# Mutating a nanobody against a DUF2147 domain-containing protein

The target was a DUF2147 domain-containing protein from Hyphomicrobiales.

Target sequence: MHRLAIFAVIAAFIMQATPSWAAGRDPWVGEYGINCPKAQCRIEITHTRGKNYHLRFVAADRMNAAKVLCKADIPMVRGRLEFTPSEQYDDGLSGSYKSDPLVWAIRTVVDGSIQFFVNNTKCGRFNMMGEYAPIGD

Starting nanobody, numbered sequentially along the chain: QVKLQESGGGLVQPGGSLRLSCASSVPLSDLASMGWYRQAPGKQRELVAGILYSGTTSYADSVKGRFTISRDDAKNTVFLQMNSLTTEDTAVYYCNAVLVKRGKPLQYWGQGTQVTVSS

Modelled complex:
Amino acid sequence: MHRLAIFAVIAAFIMQATPSWAAGRDPWVGEYGINCPKAQCRIEITHTRGKNYHLRFVAADRMNAAKVLCKADIPMVRGRLEFTPSEQYDDGLSGSYKSDPLVWAIRTVVDGSIQFFVNNTKCGRFNMMGEYAPIGD
Amino acid sequence: QVKLQESGGGLVQPGGSLRLSCASSVPLSDLASMGWYRQAPGKQRELVAGILYSGTTSYADSVKGRFTISRDDAKNTVFLQMNSLTTEDTAVYYCNAVLVKRGKPLQYWGQGTQVTVSS
Repeated sequence: MHRLAIFAVIAAFIMQATPSWAAGRDPWVGEYGINCPKAQCRIEITHTRGKNYHLRFVAADRMNAAKVLCKADIPMVRGRLEFTPSEQYDDGLSGSYKSDPLVWAIRTVVDGSIQFFVNNTKCGRFNMMGEYAPIGD
Repeated sequence: QVKLQESGGGLVQPGGSLRLSCASSVPLSDLASMGWYRQAPGKQRELVAGILYSGTTSYADSVKGRFTISRDDAKNTVFLQMNSLTTEDTAVYYCNAVLVKRGKPLQYWGQGTQVTVSS
């Protein structure tokens, strides 16, 4: 006798199934690109659990993005970065790569670009450090 | 500008010890990190040891237990104590410092000091 209740339940369920797209977008998660001299380079940031993130660096052939030349997988932790008492950031990523403890990322508010730092530890021949611009979306 | 000057390299026999020094032209408290890297002929430069502003240290697996990084803030100097040296430790050793200003990393390198382990 309450056929409208079935439609209301379905509609409410559909409406409730969309809140994640409005509230849950993570400003870190995405793909970011940089031009590098002999390739096309990008970082891919995903959220794993809690404060744990994963950063993947990919260098691909300049003319064929499917041809991967090097990749590096770097676990990252989101939190406050304190470089010195006068240079601090409330929200950043930090990690290590091949025993190099100096891996970090800072996101700029202006354009969402990522300053990624890895001090002289390379992916193959590729220097991964640089300022990466959002791609996609 | 940050200037870094290494010293303490030289020739030593296997099993011997050396202590490298890196003097900074700025207070170490201005630097996000300092570290020691080395490069042997025909090889890529590799991290040996690093120390963050926080005091956190890290070491390459090949030097753990033999090398110790330390800092003296009053002297603006970072040290690398190298013990139980082998011929595999022969390289040019470079001091590195990282300064972060306005979200931008600035890297500085010394000119390097030669360490030669030979019998």

All structures and outcomes here were predicted computationally, and none was tested by experiment.

## 1. K101H

The CDR3 mutation K101H left predicted binding about the same as in the starting design, which remained the baseline. Lysine only grazed the target's E87, and so did histidine. Although lysine can pair with glutamate, the result suggested that its positive charge contributed little here.

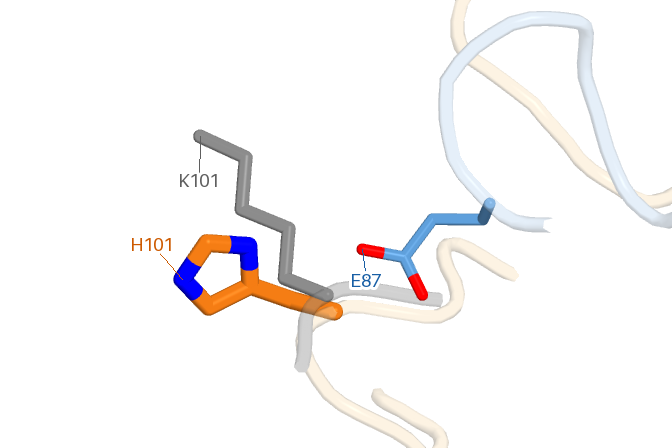
K101H beside the target's E87, with the old side chain in gray, the new one in orange and target residues in blue. In every panel, a dashed line is a polar contact in that particular model; the text goes by what most predictions agree on, which may be fewer bonds.

## 2. L106V

L106V, also in CDR3, had an essentially neutral predicted effect and was not kept. Neither leucine nor the shorter valine made lasting contact with the target. The neighboring binder residue Q107 gained packing against the target's N119, but this brought no clear benefit.

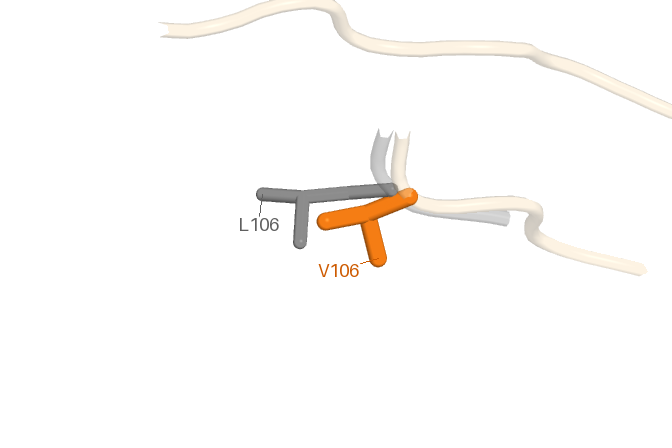
L106V, with no target residue near enough to be drawn.

## 3. D30N

With D30N in CDR1, the design was level with the baseline by the score, so aspartate stayed. The mutation removed a negative charge while preserving size and shape. Both side chains merely brushed the target's T84, and the charge appeared to matter little at this edge of the interface.

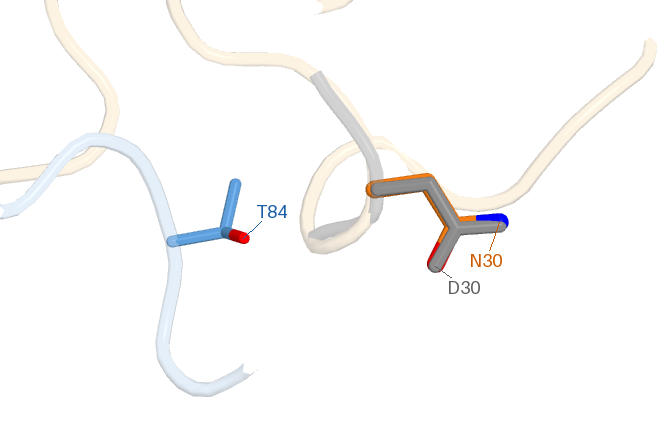
D30N near the target's T84.

## 4. V100H

The CDR3 mutation V100H was computed to be strongly unfavorable and was discarded. Valine had packed against the target's F83 and E87. With histidine, the complex could not be modelled with confidence, so no new contacts could be described. A larger, polar ring may have fitted poorly in a space suited to a compact hydrophobic group.

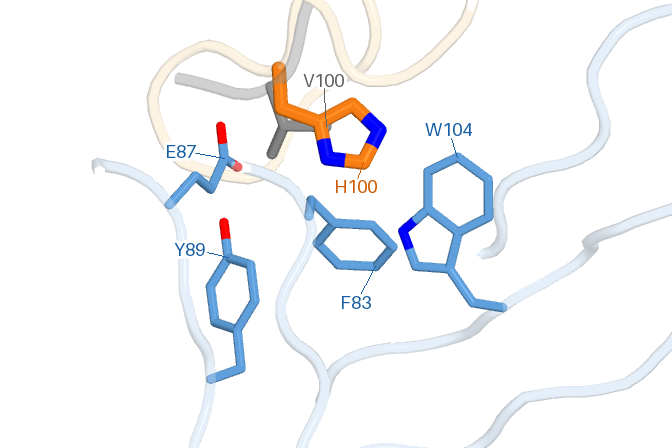
V100H with the target's F83, E87, Y89 and W104.

## 5. Q107L

Q107L in CDR3 gave stronger predicted binding and became the baseline. Glutamine had rested on the target's F117, whereas leucine also reached N119 and M129. Phenylalanine and methionine offer nonpolar surfaces, so broader hydrophobic packing plausibly helped.

The framework contacts changed too. The binder's R45 gained backbone and side-chain hydrogen bonding to the target's N120, while the binder's W109 lost its packing there. The improvement therefore need not have come from the leucine's own contacts alone.

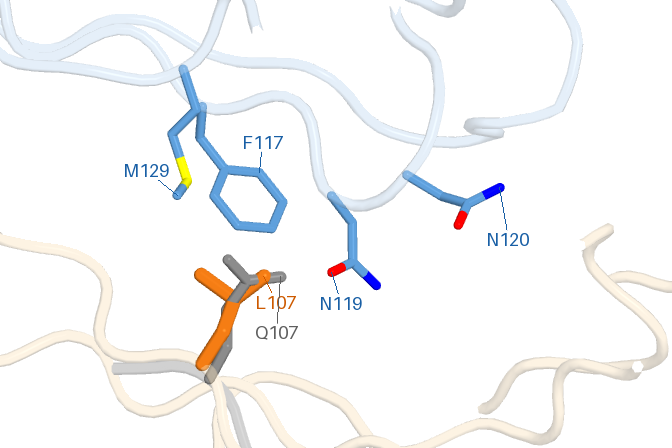
Q107L with the target's F117, N119, N120 and M129.

## 6. D30F

The predicted effect of D30F in CDR1 was negative, and the baseline kept Q107L alone. Like aspartate, phenylalanine hardly reached the target's T84, so the ring found no useful surface. Elsewhere, the binder's R45 lost a hydrogen bond to the target's N120, and the binder's L47 and Y53 lost packing on the target's P101 and F83, respectively. Since asparagine had been tolerated, added bulk or hydrophobicity was a likelier cause than the loss of charge.

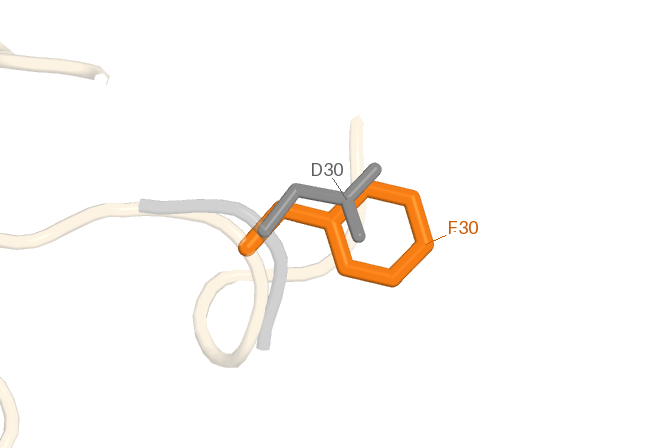
D30F, with no target residue within drawing range.

## 7. L107M

The design carrying L107M in CDR3 was inferior by the score, and leucine was retained. Methionine covered the same target residues, F117, N119 and M129, but the binder's R45 lost a hydrogen bond to the target's N120. That loss may have contributed; the contacts at position 107 itself did not explain the difference.

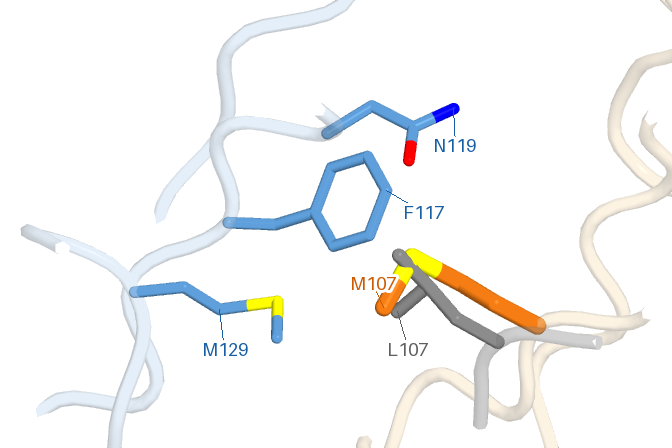
L107M with the target's F117, N119 and M129.

## 8. P105F

P105F in CDR3 was computed to be favorable, making P105F/Q107L the baseline. Proline had packed on the target's W104, Q115 and F117. Phenylalanine kept these partners and extended to F83 and I106. Its broad ring probably covered this largely aromatic and aliphatic patch more fully.

In the binder framework, Y37 gained a hydrogen bond and packing with the target's D100, and R45 gained packing on the target's N120. Meanwhile the binder's L52, S58 and V100 loosened from the target's L102, P101 and W104, respectively. A net gain could thus include local losses.

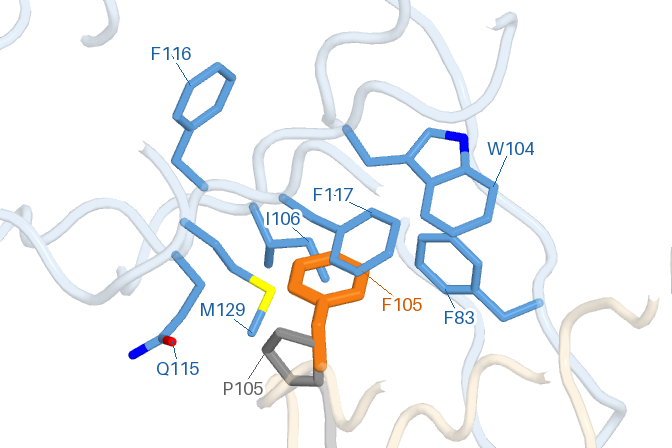
P105F among the target's F83, W104, I106, Q115, F116, F117 and M129.

## 9. F105S

Predicted binding was weaker with F105S in CDR3, so phenylalanine stayed. Serine hydrogen-bonded to the target's W104 and still packed on W104 and F117, but no longer reached F83, I106 or Q115. The binder's V98 picked up contact with the target's W104, while the binder's V100 and L107 lost the target's E87 and N119, respectively. The new hydrogen bond apparently could not make up for the lost packing.

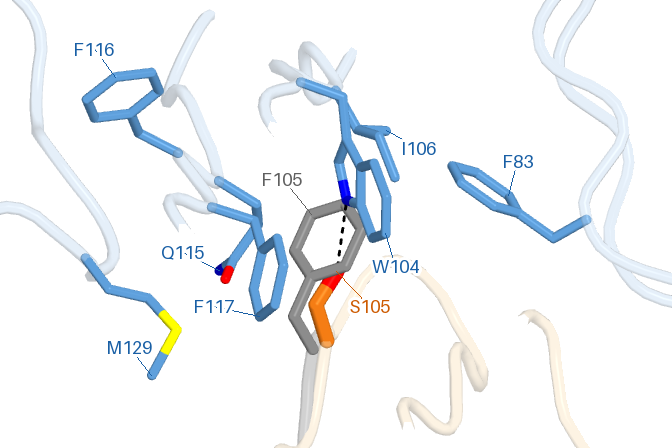
F105S among the target's F83, W104, I106, Q115, F116, F117 and M129.

## 10. L107K

L107K in CDR3 had a positive predicted effect, and the baseline became P105F/Q107K relative to the start. In the preceding baseline, leucine packed on the target's F117 and N119. Lysine retained both, restored contact with M129 and hydrogen-bonded to the backbone of V118 and N119.

Lysine combines a hydrocarbon stem with a charged amino tip. The stem could lie along the nonpolar surface while the tip donated hydrogen bonds to backbone carbonyls, a likely advantage over leucine.

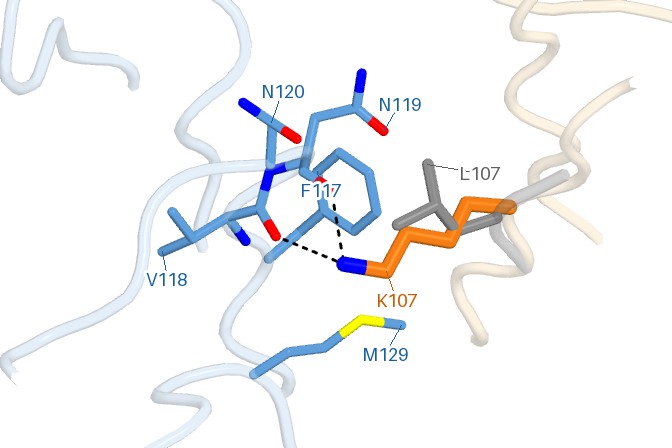
L107K with the target's F117, V118, N119, N120 and M129.

## 11. K107Y

K107Y in CDR3 made the design inferior by the score and was dropped. Tyrosine packed on the target's F117 and M129, but lost both the packing on N119 and the hydrogen bonds to the V118 and N119 backbone. The binder's Y53 regained the target's F83 without offsetting this. A hydroxyl on a rigid ring probably could not reach the acceptors available to flexible lysine.

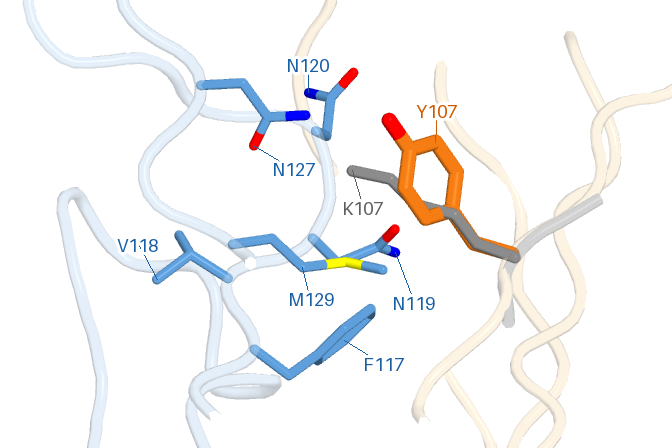
K107Y with the target's F117, V118, N119, N120, N127 and M129.

## 12. K107F

Predicted binding was much weaker with K107F, and lysine again remained in CDR3. Like tyrosine, phenylalanine contacted only the target's F117 and M129, giving up the backbone hydrogen bonds, and the binder's Y53 returned to the target's F83. This time the binder's Y37 also lost its hydrogen bond and packing with the target's D100, and the binder's W109 left the target's N120. These additional framework losses may explain the larger decline.

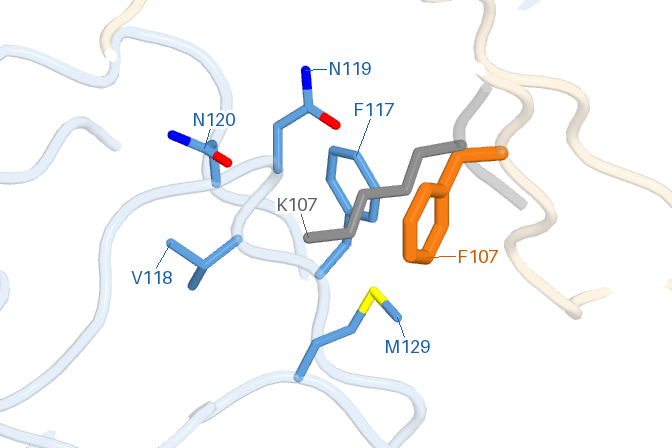
K107F with the target's F117, V118, N119, N120 and M129.

## 13. F105L

The CDR3 mutation F105L was computed to be unfavorable and was not carried forward. Leucine still packed on the target's F83, W104, I106 and F117, while a backbone hydrogen bond replaced the packing on Q115. Touching the same residues was not enough. Together with the proline and serine results, this suggested that the patch favored the size and flat face of an aromatic ring.

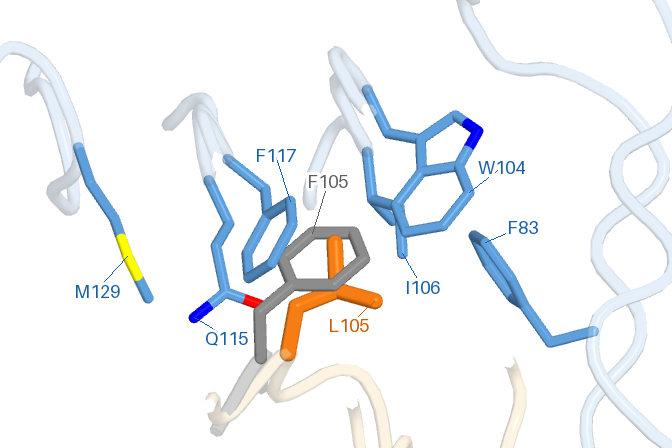
F105L among the target's F83, W104, I106, Q115, F117 and M129.

## 14. S58T

S58T in CDR2 made no appreciable difference to predicted binding, and the baseline held. Serine was by now only skimming the target's P101, whereas threonine, with its extra methyl group, packed against it. The added contact was presumably too small to matter.

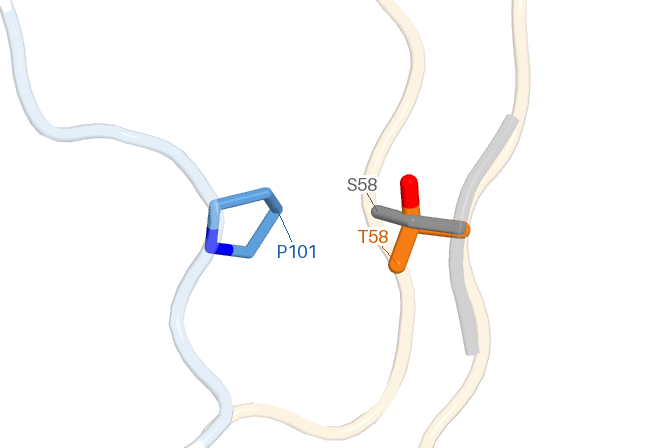
S58T beside the target's P101.

## 15. S33L

For S33L in CDR1, the predicted effect was negative, so serine was kept. Serine had lain at the fringe of the target's L102 and W104, and leucine packed on both. Such hydrophobic contacts would ordinarily look helpful, and they did not account for the decline. Crowding by the larger side chain was one possibility.

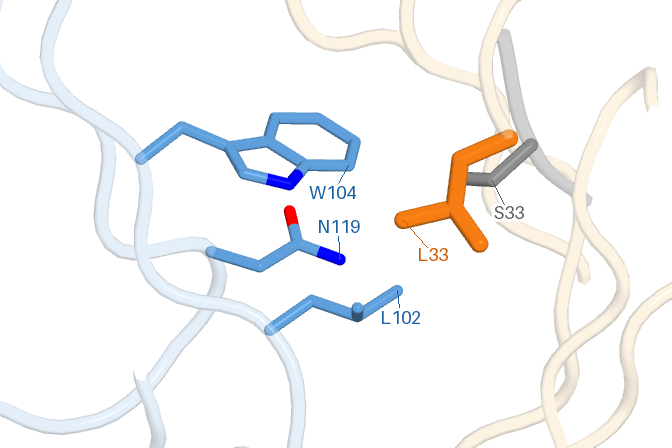
S33L with the target's L102, W104 and N119.

## 16. L31F

The design with L31F in CDR1 roughly matched the baseline by the score and did not replace it. Leucine had made glancing contact with the target's F83 and T84, and phenylalanine grazed only T84. The ring did not stack on F83, so its extra surface seemed to go unused.

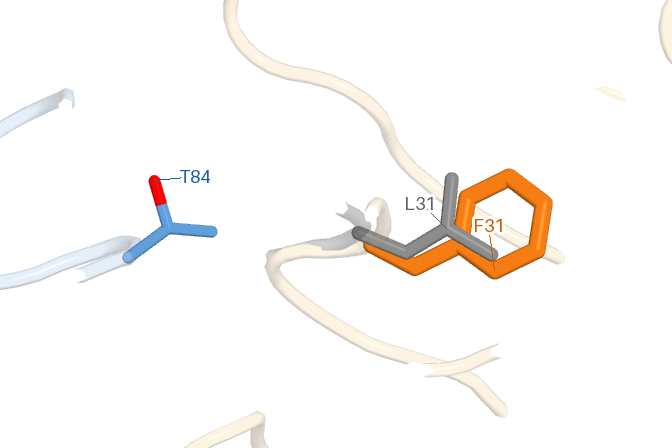
L31F near the target's T84.

## 17. L52M

L52M in CDR2 was computed to be about neutral and was not adopted. Leucine had been only marginally in touch with the target's L102 and W104, while the longer methionine packed on W104. As at binder position 58, a closer contact brought no evident gain.

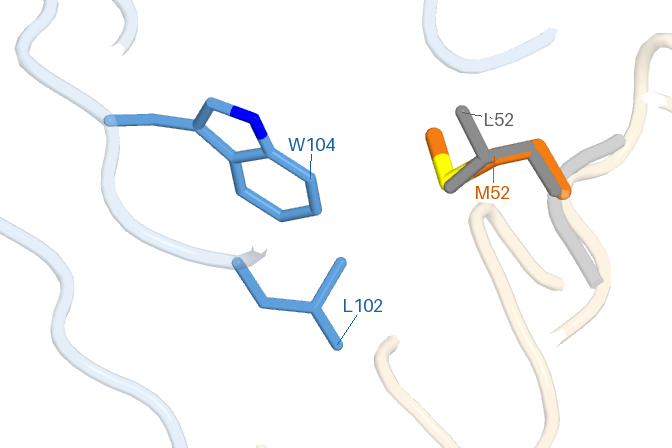
L52M with the target's L102 and W104.

## What the predictions favored

The best design was P105F/Q107K. It was far superior to the starting nanobody by the score, and its interface was modelled with confidence.

Final sequence: QVKLQESGGGLVQPGGSLRLSCASSVPLSDLASMGWYRQAPGKQRELVAGILYSGTTSYADSVKGRFTISRDDAKNTVFLQMNSLTTEDTAVYYCNAVLVKRGKFLKYWGQGTQVTVSS

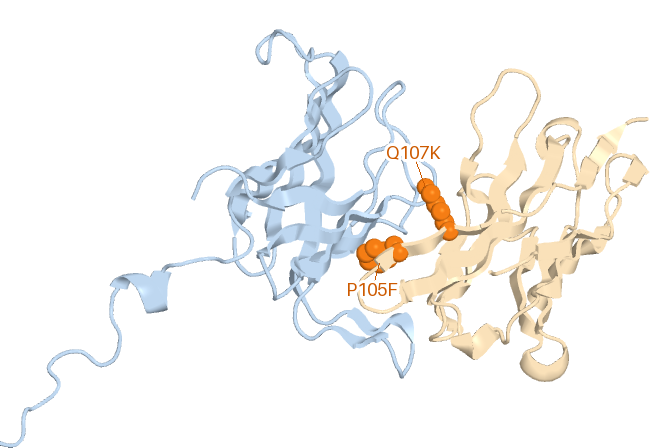
The whole final complex, with the target in pale blue, the binder in pale orange and the side chains that differ from the start as orange spheres.

The predictions favored a CDR3 matched closely to the target's strands. Binder position 105 did best with a large aromatic side chain, phenylalanine, covering the target's F83, W104, I106, Q115 and F117. Position 107 did best with lysine, long and flexible enough to pack on the target's F117, N119 and M129 while hydrogen-bonding to the backbone of V118 and N119. At position 100, compact valine against the target's F83 and E87 was much preferred to histidine, the only alternative tried.

Other modelled contacts were never tested by mutation. In CDR3, N96 hydrogen-bonded to the target's N119, V98 packed on the target's F117, the backbone of R102 and G103 bonded to the target's E87 and Y89, and K104 formed a salt bridge with the target's E131. Framework residues Y37, R45, L47 and W109 engaged the target's loops at D100, P101, N119 and N120, while the binder's A32 and Y53 covered the target's F83 to P85.

The predictions argued against smaller side chains at binder position 105, aromatic rings or methionine at 107, histidine at 100, phenylalanine at 30 and leucine at 33. The mutations tried at 31, 52, 58, 101 and 106 changed little. Extra contact alone was no guarantee: the favored side chains both fitted the nonpolar surface around the target's F117 and left the framework's hydrogen bonds to its loops in place.